The site on this target, a DUF5672 domain-containing protein from Bacteroidota, poses a problem of mixed chemistry. A greasy, phenylalanine-rich N-terminal stretch lies beside strands carrying both positive and negative charges, with an aromatic loop nearby. A binder has to cover the hydrophobic surface without leaving buried charges or backbone groups unpartnered.

Target sequence: MFFIFGINRKPIGKESRKIYRNGSEVNAIITIYRTYFELFFIPLIPLGKKYSIFIPHSDEYFEQNYFSKMPEDLLEICRDVGRKY

Starting nanobody: QVQLQESGGGLVQAGGSLRLSCTTSGRTFSIYTMSWFRQAPGEEREFVGAILLDLGLTYYADSVKGRFTISRDNAKNTFYLQMNSLKTEDTAVYYCAASKEDRIYDSEGQYDYWGQGTQVTVSS

All structures and binding outcomes here are computed predictions, and none is measured. Numbering runs sequentially along each chain rather than following an antibody scheme. Every change is made in the binder, on the best design so far, called the parent.

## Variant 1: positions 104 and 105

In CDR3, Ile104 goes to Val and Tyr105 to His. Ile104 makes backbone hydrogen bonds with target Ile4 and Phe5, while Tyr105 rests on target Phe2 and Phe3. The predicted verdict is inconsequential, and the parent stays.

Val104 keeps only the Phe5 contacts, and His105 moves to target Ile4. The smaller pair appears to trade contacts without net benefit.

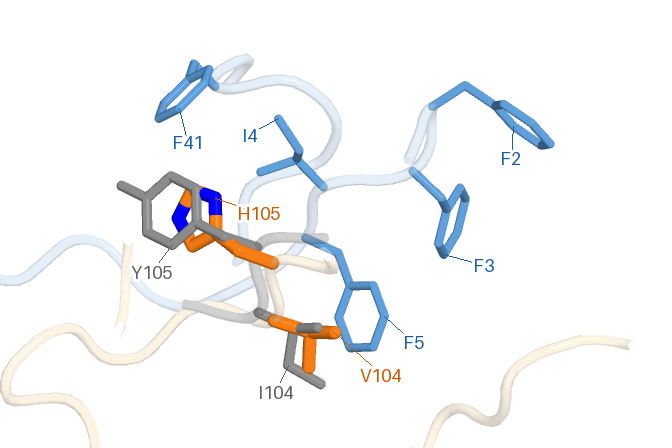
Ile104 to Val and Tyr105 to His near target Phe2, Phe3, Ile4 and Phe5, with old side chains gray, new ones orange and target residues blue. In every panel, a dashed line is a polar contact in that particular model; the text follows the consensus of the predictions, so the two can differ.

## Variant 2: position 58

Thr58 to Leu alters a CDR2 residue that only grazes target Phe5. One would expect this variant to bind about as tightly as the parent, and it is set aside. Leucine is equally peripheral, so its extra hydrophobic surface probably goes unused.

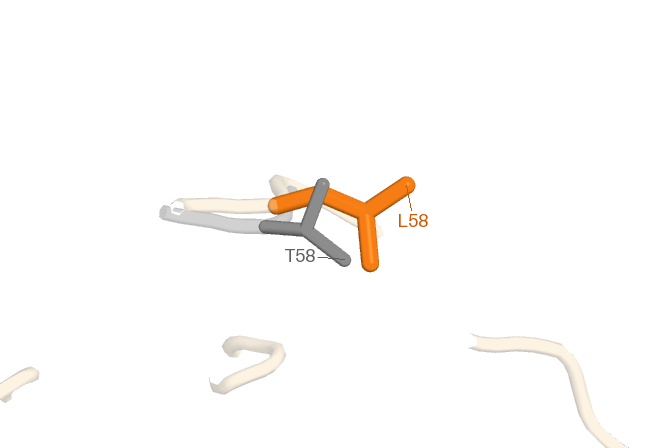
Thr58 to Leu, with no target residue near enough to draw.

## Variant 3: positions 54, 102, 104 and 110

The changes are Asp54 to Glu in CDR2, with Asp102 to Met, Ile104 to Val and Gln110 to Glu in CDR3. Both aspartates form salt bridges with target Arg9, while Ile104 touches target Phe5 and Gln110 target Met1. The computed binding call is no change, so none is kept.

Glu54 pairs with target Lys50 instead, Met102 lies against target Ile7 and Arg9, Val104 preserves the old contacts, and Glu110 disengages. Gains and losses may be cancelling.

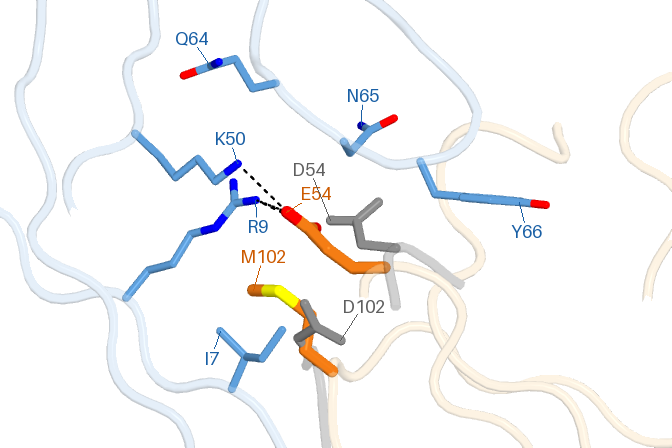
Asp54 to Glu and Asp102 to Met near target Ile7, Arg9 and Lys50.

## Variant 4: positions 103 and 106

Arg103 goes to Tyr and Asp106 to Arg, both in CDR3. Arg103 touches target Phe3 and Gly6 and pairs with target Glu38, whereas Asp106 just brushes target Phe2 and Ile4. The modelled effect is favorable, and this becomes the parent.

Tyr103 keeps that packing, adds target Ile7 and hydrogen-bonds to Glu38. Arg106 settles on target Ile4. A ring with a polar tip plausibly suits a greasy patch bordered by an acid, though the two changes cannot be separated.

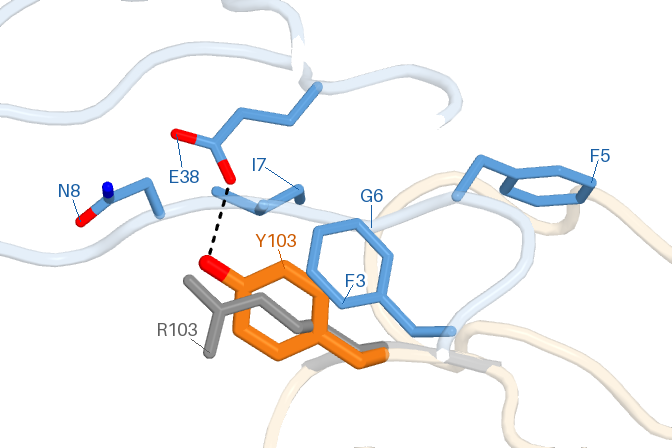
Arg103 to Tyr near target Phe3, Gly6, Ile7 and Glu38.

## Variant 5: positions 32, 54, 105 and 106

Tyr32 to Arg in CDR1 joins Asp54 to Phe, Tyr105 to Ser and Arg106 to Asp. On the target, Tyr32 contacts Arg9, Glu63 and Asn65; Asp54 contacts Asn65 and the Tyr66 backbone; Tyr105 covers Phe2 and Phe3; and Arg106 touches Ile4. The combination is predicted to be beneficial, and all four are carried forward.

The binder shifts on the target. Arg32 forms a salt bridge with target Glu63, despite nearing the like-charged Arg9. Phe54 lies against target Ile7, Arg9, Lys50 and Asn65. Ser105 and Asp106 both hydrogen-bond to the backbone of target Phe3, a residue now also touched by binder Phe47 and Tyr59. Binder Thr28 and Phe29 lose contacts. The new packing and hydrogen bonds probably outweigh that loss, but this variant credits no single change.

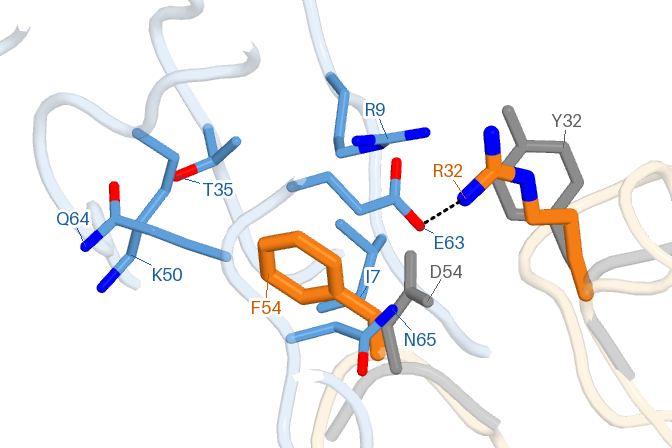
Asp54 to Phe and Tyr32 to Arg near target Ile7, Arg9, Lys50 and Glu63, with the old binder laid onto the new pose.

## Variant 6: position 102

Asp102 to Met now comes alone. The aspartate pairs with target Arg9, and holds target Ile7 through packing and a backbone hydrogen bond. One would expect weaker binding than the parent's, so Asp102 stays.

Met102 keeps Ile7 and reaches target Tyr66, but the salt bridge disappears and binder Phe54 leaves target Arg9 and Lys50. The acid may matter more than in variant 3 because binder Arg32 now adds positive charge nearby.

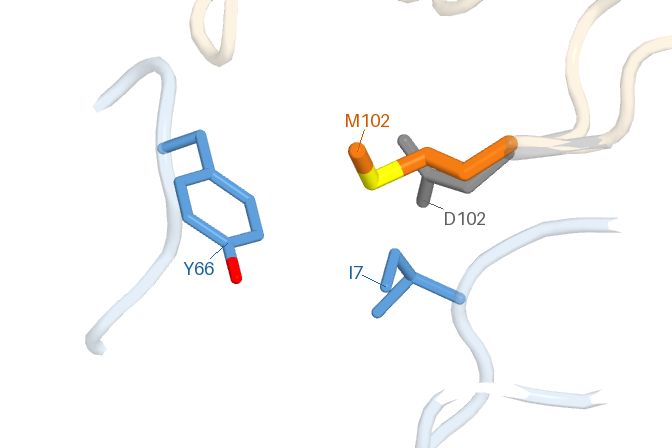
Asp102 to Met near target Ile7 and Tyr66, with the old binder laid onto the new pose.

## Variant 7: position 54

Phe54 to Leu replaces the ring lying against target Ile7, Arg9, Lys50 and Asn65. The predicted binding call is a loss, and the parent stands. Leucine keeps the other contacts but misses Lys50. A broad, flat ring probably covers the long arginine and lysine side chains better.

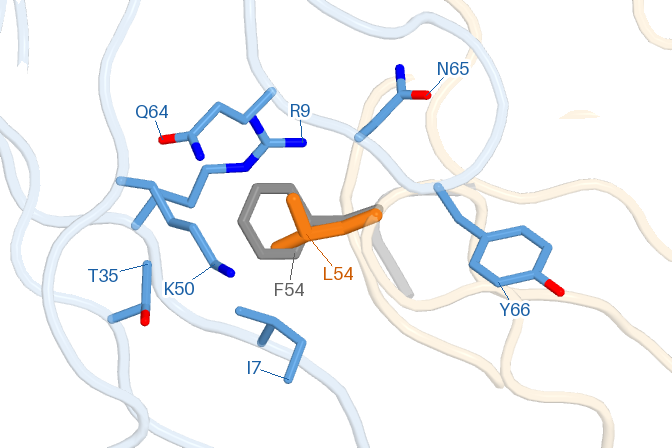
Phe54 to Leu near target Ile7, Arg9, Lys50 and Asn65.

## Variant 8: positions 56, 103, 106 and 110

Gly56 goes to Leu in CDR2, alongside Tyr103 to Leu, Asp106 to Tyr and Gln110 to Leu. Gly56 skims target Tyr66 and Phe67, and Gln110 skims target Ile4. Tyr103 contacts target Ile4, Phe5, Gly6, Glu38 and Phe41, while Asp106 holds target Phe2 and Phe3. The prediction is strongly unfavorable, and all four are dropped.

No reliable binding arrangement emerges, so there are no new contacts to interpret. Replacing two well-connected CDR3 residues is a plausible cause.

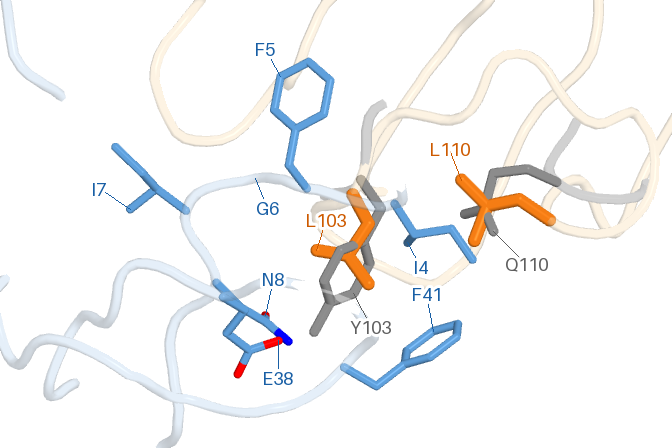
Tyr103 to Leu and Gln110 to Leu, shown with target Ile4, Phe5, Glu38 and Phe41.

## Variant 9: positions 54 and 107

Phe54 to Trp comes with Ser107 to Gly in CDR3. Phe54 sits among target Ile7, Arg9, Lys50 and Asn65, and Ser107 touches target Phe2. The computed verdict is inconsequential, leaving the parent in place.

Trp54 retains Lys50, adds target Thr35 and hydrogen-bonds to the Ile7 backbone. However, Gly107 has no stable contact, binder Arg32 loses its salt bridge and binder Asp102 lets go of target Ile7. The larger ring seems to fit, perhaps at its neighbors' expense.

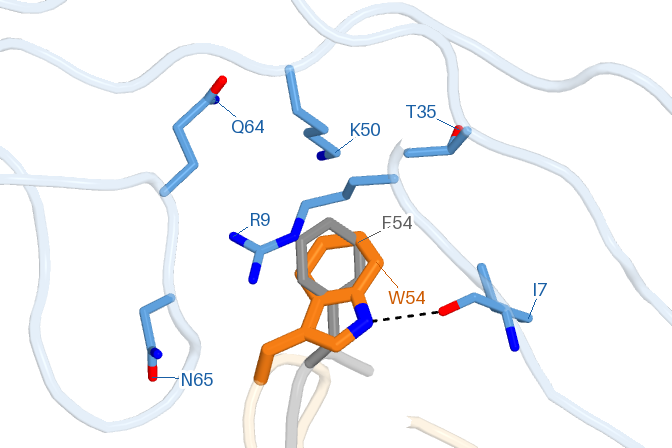
Phe54 to Trp near target Ile7, Arg9, Thr35 and Lys50.

## Variant 10: position 101

Glu101 to Asn removes a charge from a CDR3 residue with no lasting target contact. One would expect this variant to bind more tightly, and it becomes the parent. Asn101 makes no lasting contact either, so contacts do not explain the gain. An effect on loop shape or overall charge is possible.

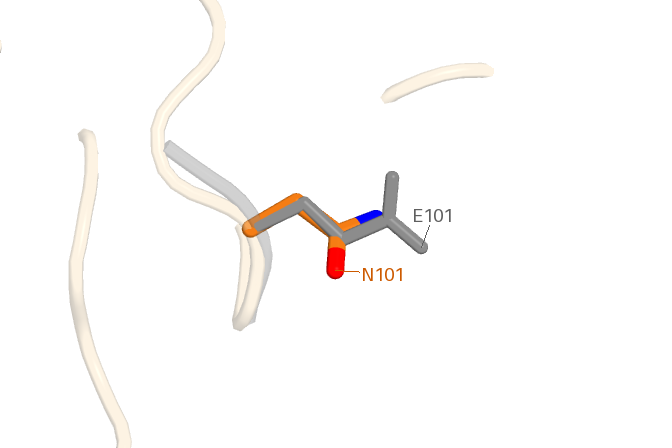
Glu101 to Asn, with no target residue near enough to draw.

## Variant 11: positions 104 and 105

Ile104 goes to Leu and Ser105 to Phe. Ile104 holds target Phe5, while Ser105 touches target Ile4 and hydrogen-bonds to the target's Phe3 backbone. The modelled binding call is a loss, and neither is kept.

Leu104 preserves the Phe5 contacts. Phe105 meets target Phe2, Ile4 and Phe41 but gives up the hydrogen bond, and binder Phe47 and Asp106 stop packing against Phe3. A loosened grip there may be the cost, although either change could contribute.

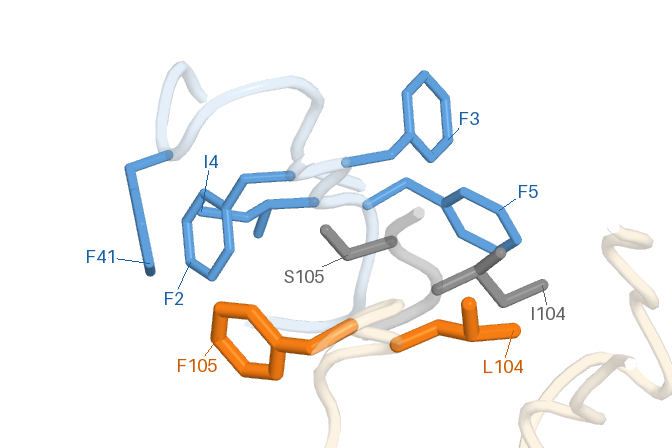
Ile104 to Leu and Ser105 to Phe near target Phe2, Phe3, Ile4, Phe5 and Phe41.

## Variant 12: position 104

Ile104 to Val, alone, trims a residue that packs against target Phe5 and pairs with its backbone. Essentially no effect is predicted, and Ile104 stays. Valine keeps both interactions and also touches target Phe3, suggesting that isoleucine's extra carbon is dispensable.

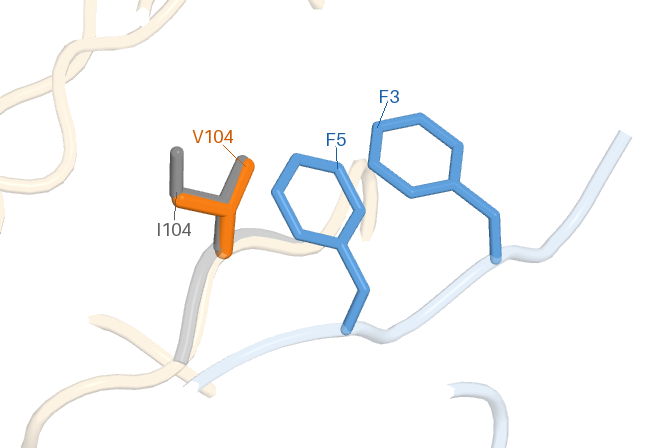
Ile104 to Val near target Phe3 and Phe5.

## Variant 13: positions 54 and 107

Phe54 goes to Ile and Ser107 to Gly. In this parent, Phe54 covers target Ile7, Arg9 and Lys50, and Ser107 meets target Phe2. The predicted verdict is detrimental, so the pair is discarded.

Ile54 touches target Ile7, Arg9 and Asn65 but, like leucine, misses Lys50. Gly107 hardly reaches Phe2. Since glycine is tolerated alongside tryptophan in variant 9, the missing ring is the likelier cause.

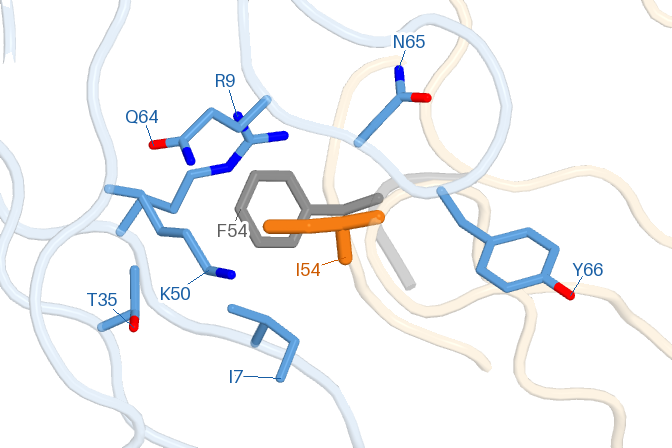
Phe54 to Ile near target Ile7, Arg9, Lys50 and Asn65.

## Variant 14: position 102

Asp102 to Tyr replaces a residue that, in this parent, holds target Ile7 without a salt bridge to target Arg9. One would expect weaker binding, and the parent is retained.

Tyr102 keeps Ile7, lies against Arg9 and hydrogen-bonds to target Glu63, so lost contacts are not the explanation. A small acid may simply suit this positively charged neighborhood better than a bulky neutral residue.

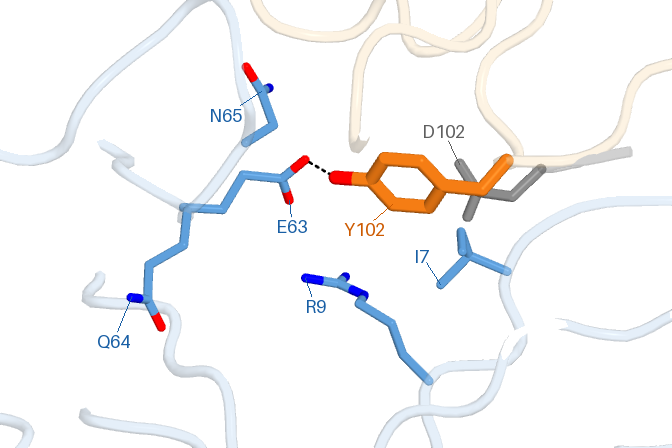
Asp102 to Tyr near target Ile7, Arg9 and Glu63.

## Variant 15: positions 32, 55, 59 and 106

Arg32 to Tyr and Asp106 to Tyr accompany two CDR2 changes, Leu55 to Asn and Tyr59 to Leu. On the target, Arg32 pairs with Glu63, Asp106 holds Phe2 and Phe3, Leu55 touches Ile7, and Tyr59 covers Phe3 and Phe5. The computed binding call is a large loss, and nothing is carried forward.

The binder can no longer be placed with confidence. Asp106 to Tyr is shared with variant 8, which makes it a suspect, but it is never tested alone.

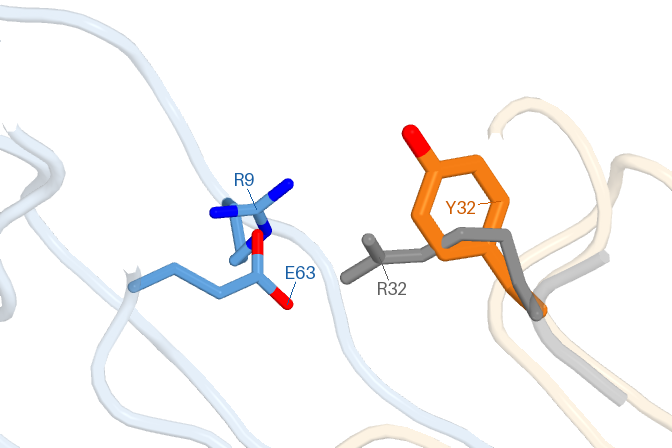
Arg32 to Tyr near target Arg9 and Glu63, with the variant laid onto the parent's pose.

## Variant 16: positions 54 and 104

Phe54 to Asp is paired with Ile104 to Val. Phe54 rests on target Ile7, Arg9 and Lys50, and Ile104 on target Phe5. The modelled effect is unfavorable, and the parent stands.

Asp54 contacts target Ile7, Asn65 and the Tyr66 backbone, but neither basic residue. Val104 behaves as in variant 12, where it is neutral, so the loss most likely comes from removing the ring.

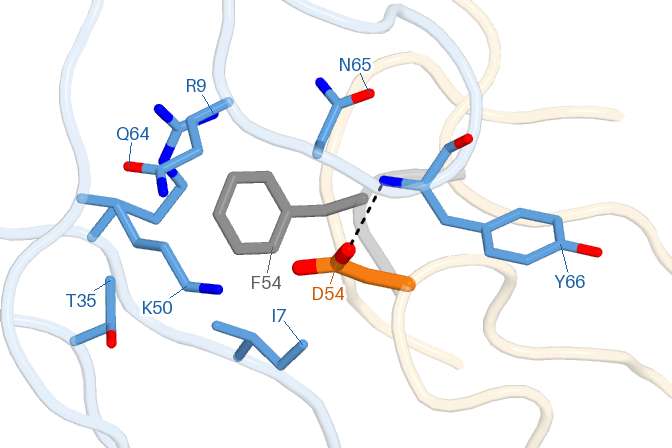
Phe54 to Asp near target Ile7, Arg9, Lys50, Asn65 and Tyr66.

## Variant 17: positions 59 and 103

Tyr59 goes to Val and Tyr103 to Trp. Tyr59 covers target Phe3 and Phe5, while Tyr103 sits among target Ile4, Phe5, Gly6 and Phe41 and hydrogen-bonds to target Glu38. The pair is predicted to be detrimental and is dropped.

Val59 touches the same phenylalanines, and Trp103 adds target Ile7 but meets Glu38 without the hydrogen bond. Either that missing bond or valine's smaller surface could be responsible.

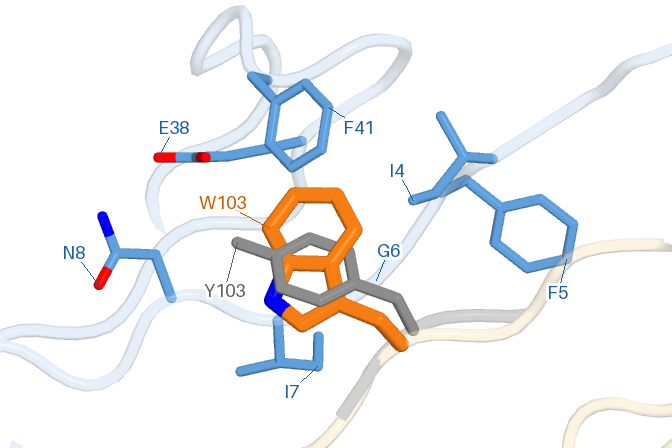
Tyr103 to Trp near target Ile4, Phe5, Ile7, Glu38 and Phe41.

## What the predictions favor

The best design is variant 10, which differs from the start by Tyr32 to Arg, Asp54 to Phe, Glu101 to Asn, Arg103 to Tyr and Tyr105 to Ser. It is predicted to bind far better than the starting nanobody, with moderate confidence in the modelled interface.

Final sequence: QVQLQESGGGLVQAGGSLRLSCTTSGRTFSIRTMSWFRQAPGEEREFVGAILLFLGLTYYADSVKGRFTISRDNAKNTFYLQMNSLKTEDTAVYYCAASKNDYISDSEGQYDYWGQGTQVTVSS

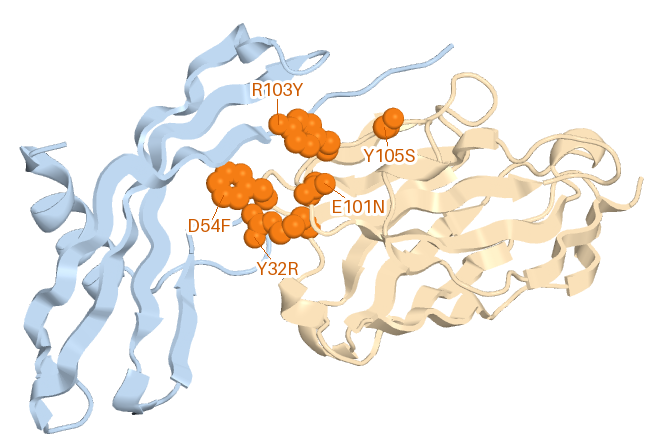
The whole final complex, with the target pale blue, the binder pale orange and side chains that differ from the start as orange spheres.

The predictions favor a CDR3 that follows the target's N-terminal stretch and satisfies its backbone. Binder positions 102 and 104 pair with the backbone of target Ile7 and Phe5, with Asp preferred at 102 and either Ile or Val serving at 104. Tyr103 combines packing with a hydrogen bond to target Glu38, and the small, polar Ser105 and Asp106 bond to the target's Phe3 backbone, though evidence for these three comes only from combined changes. Asn is favored over Glu at 101 for reasons the contacts do not reveal.

Outside CDR3, the clearest preference is an aromatic ring at binder position 54, spanning target Ile7, Arg9 and Lys50. The favored design also sets Tyr59 against target Phe3 and Phe5, and Arg32 opposite target Glu63.

The predictions argue against aliphatic residues or Asp at 54, bulky neutral residues at 102, and combinations that replace the hydrogen-bonding side chains at 103, 105 or 106 with greasier ones. Even on this hydrophobic site, they favor added packing that leaves the polar partnerships intact.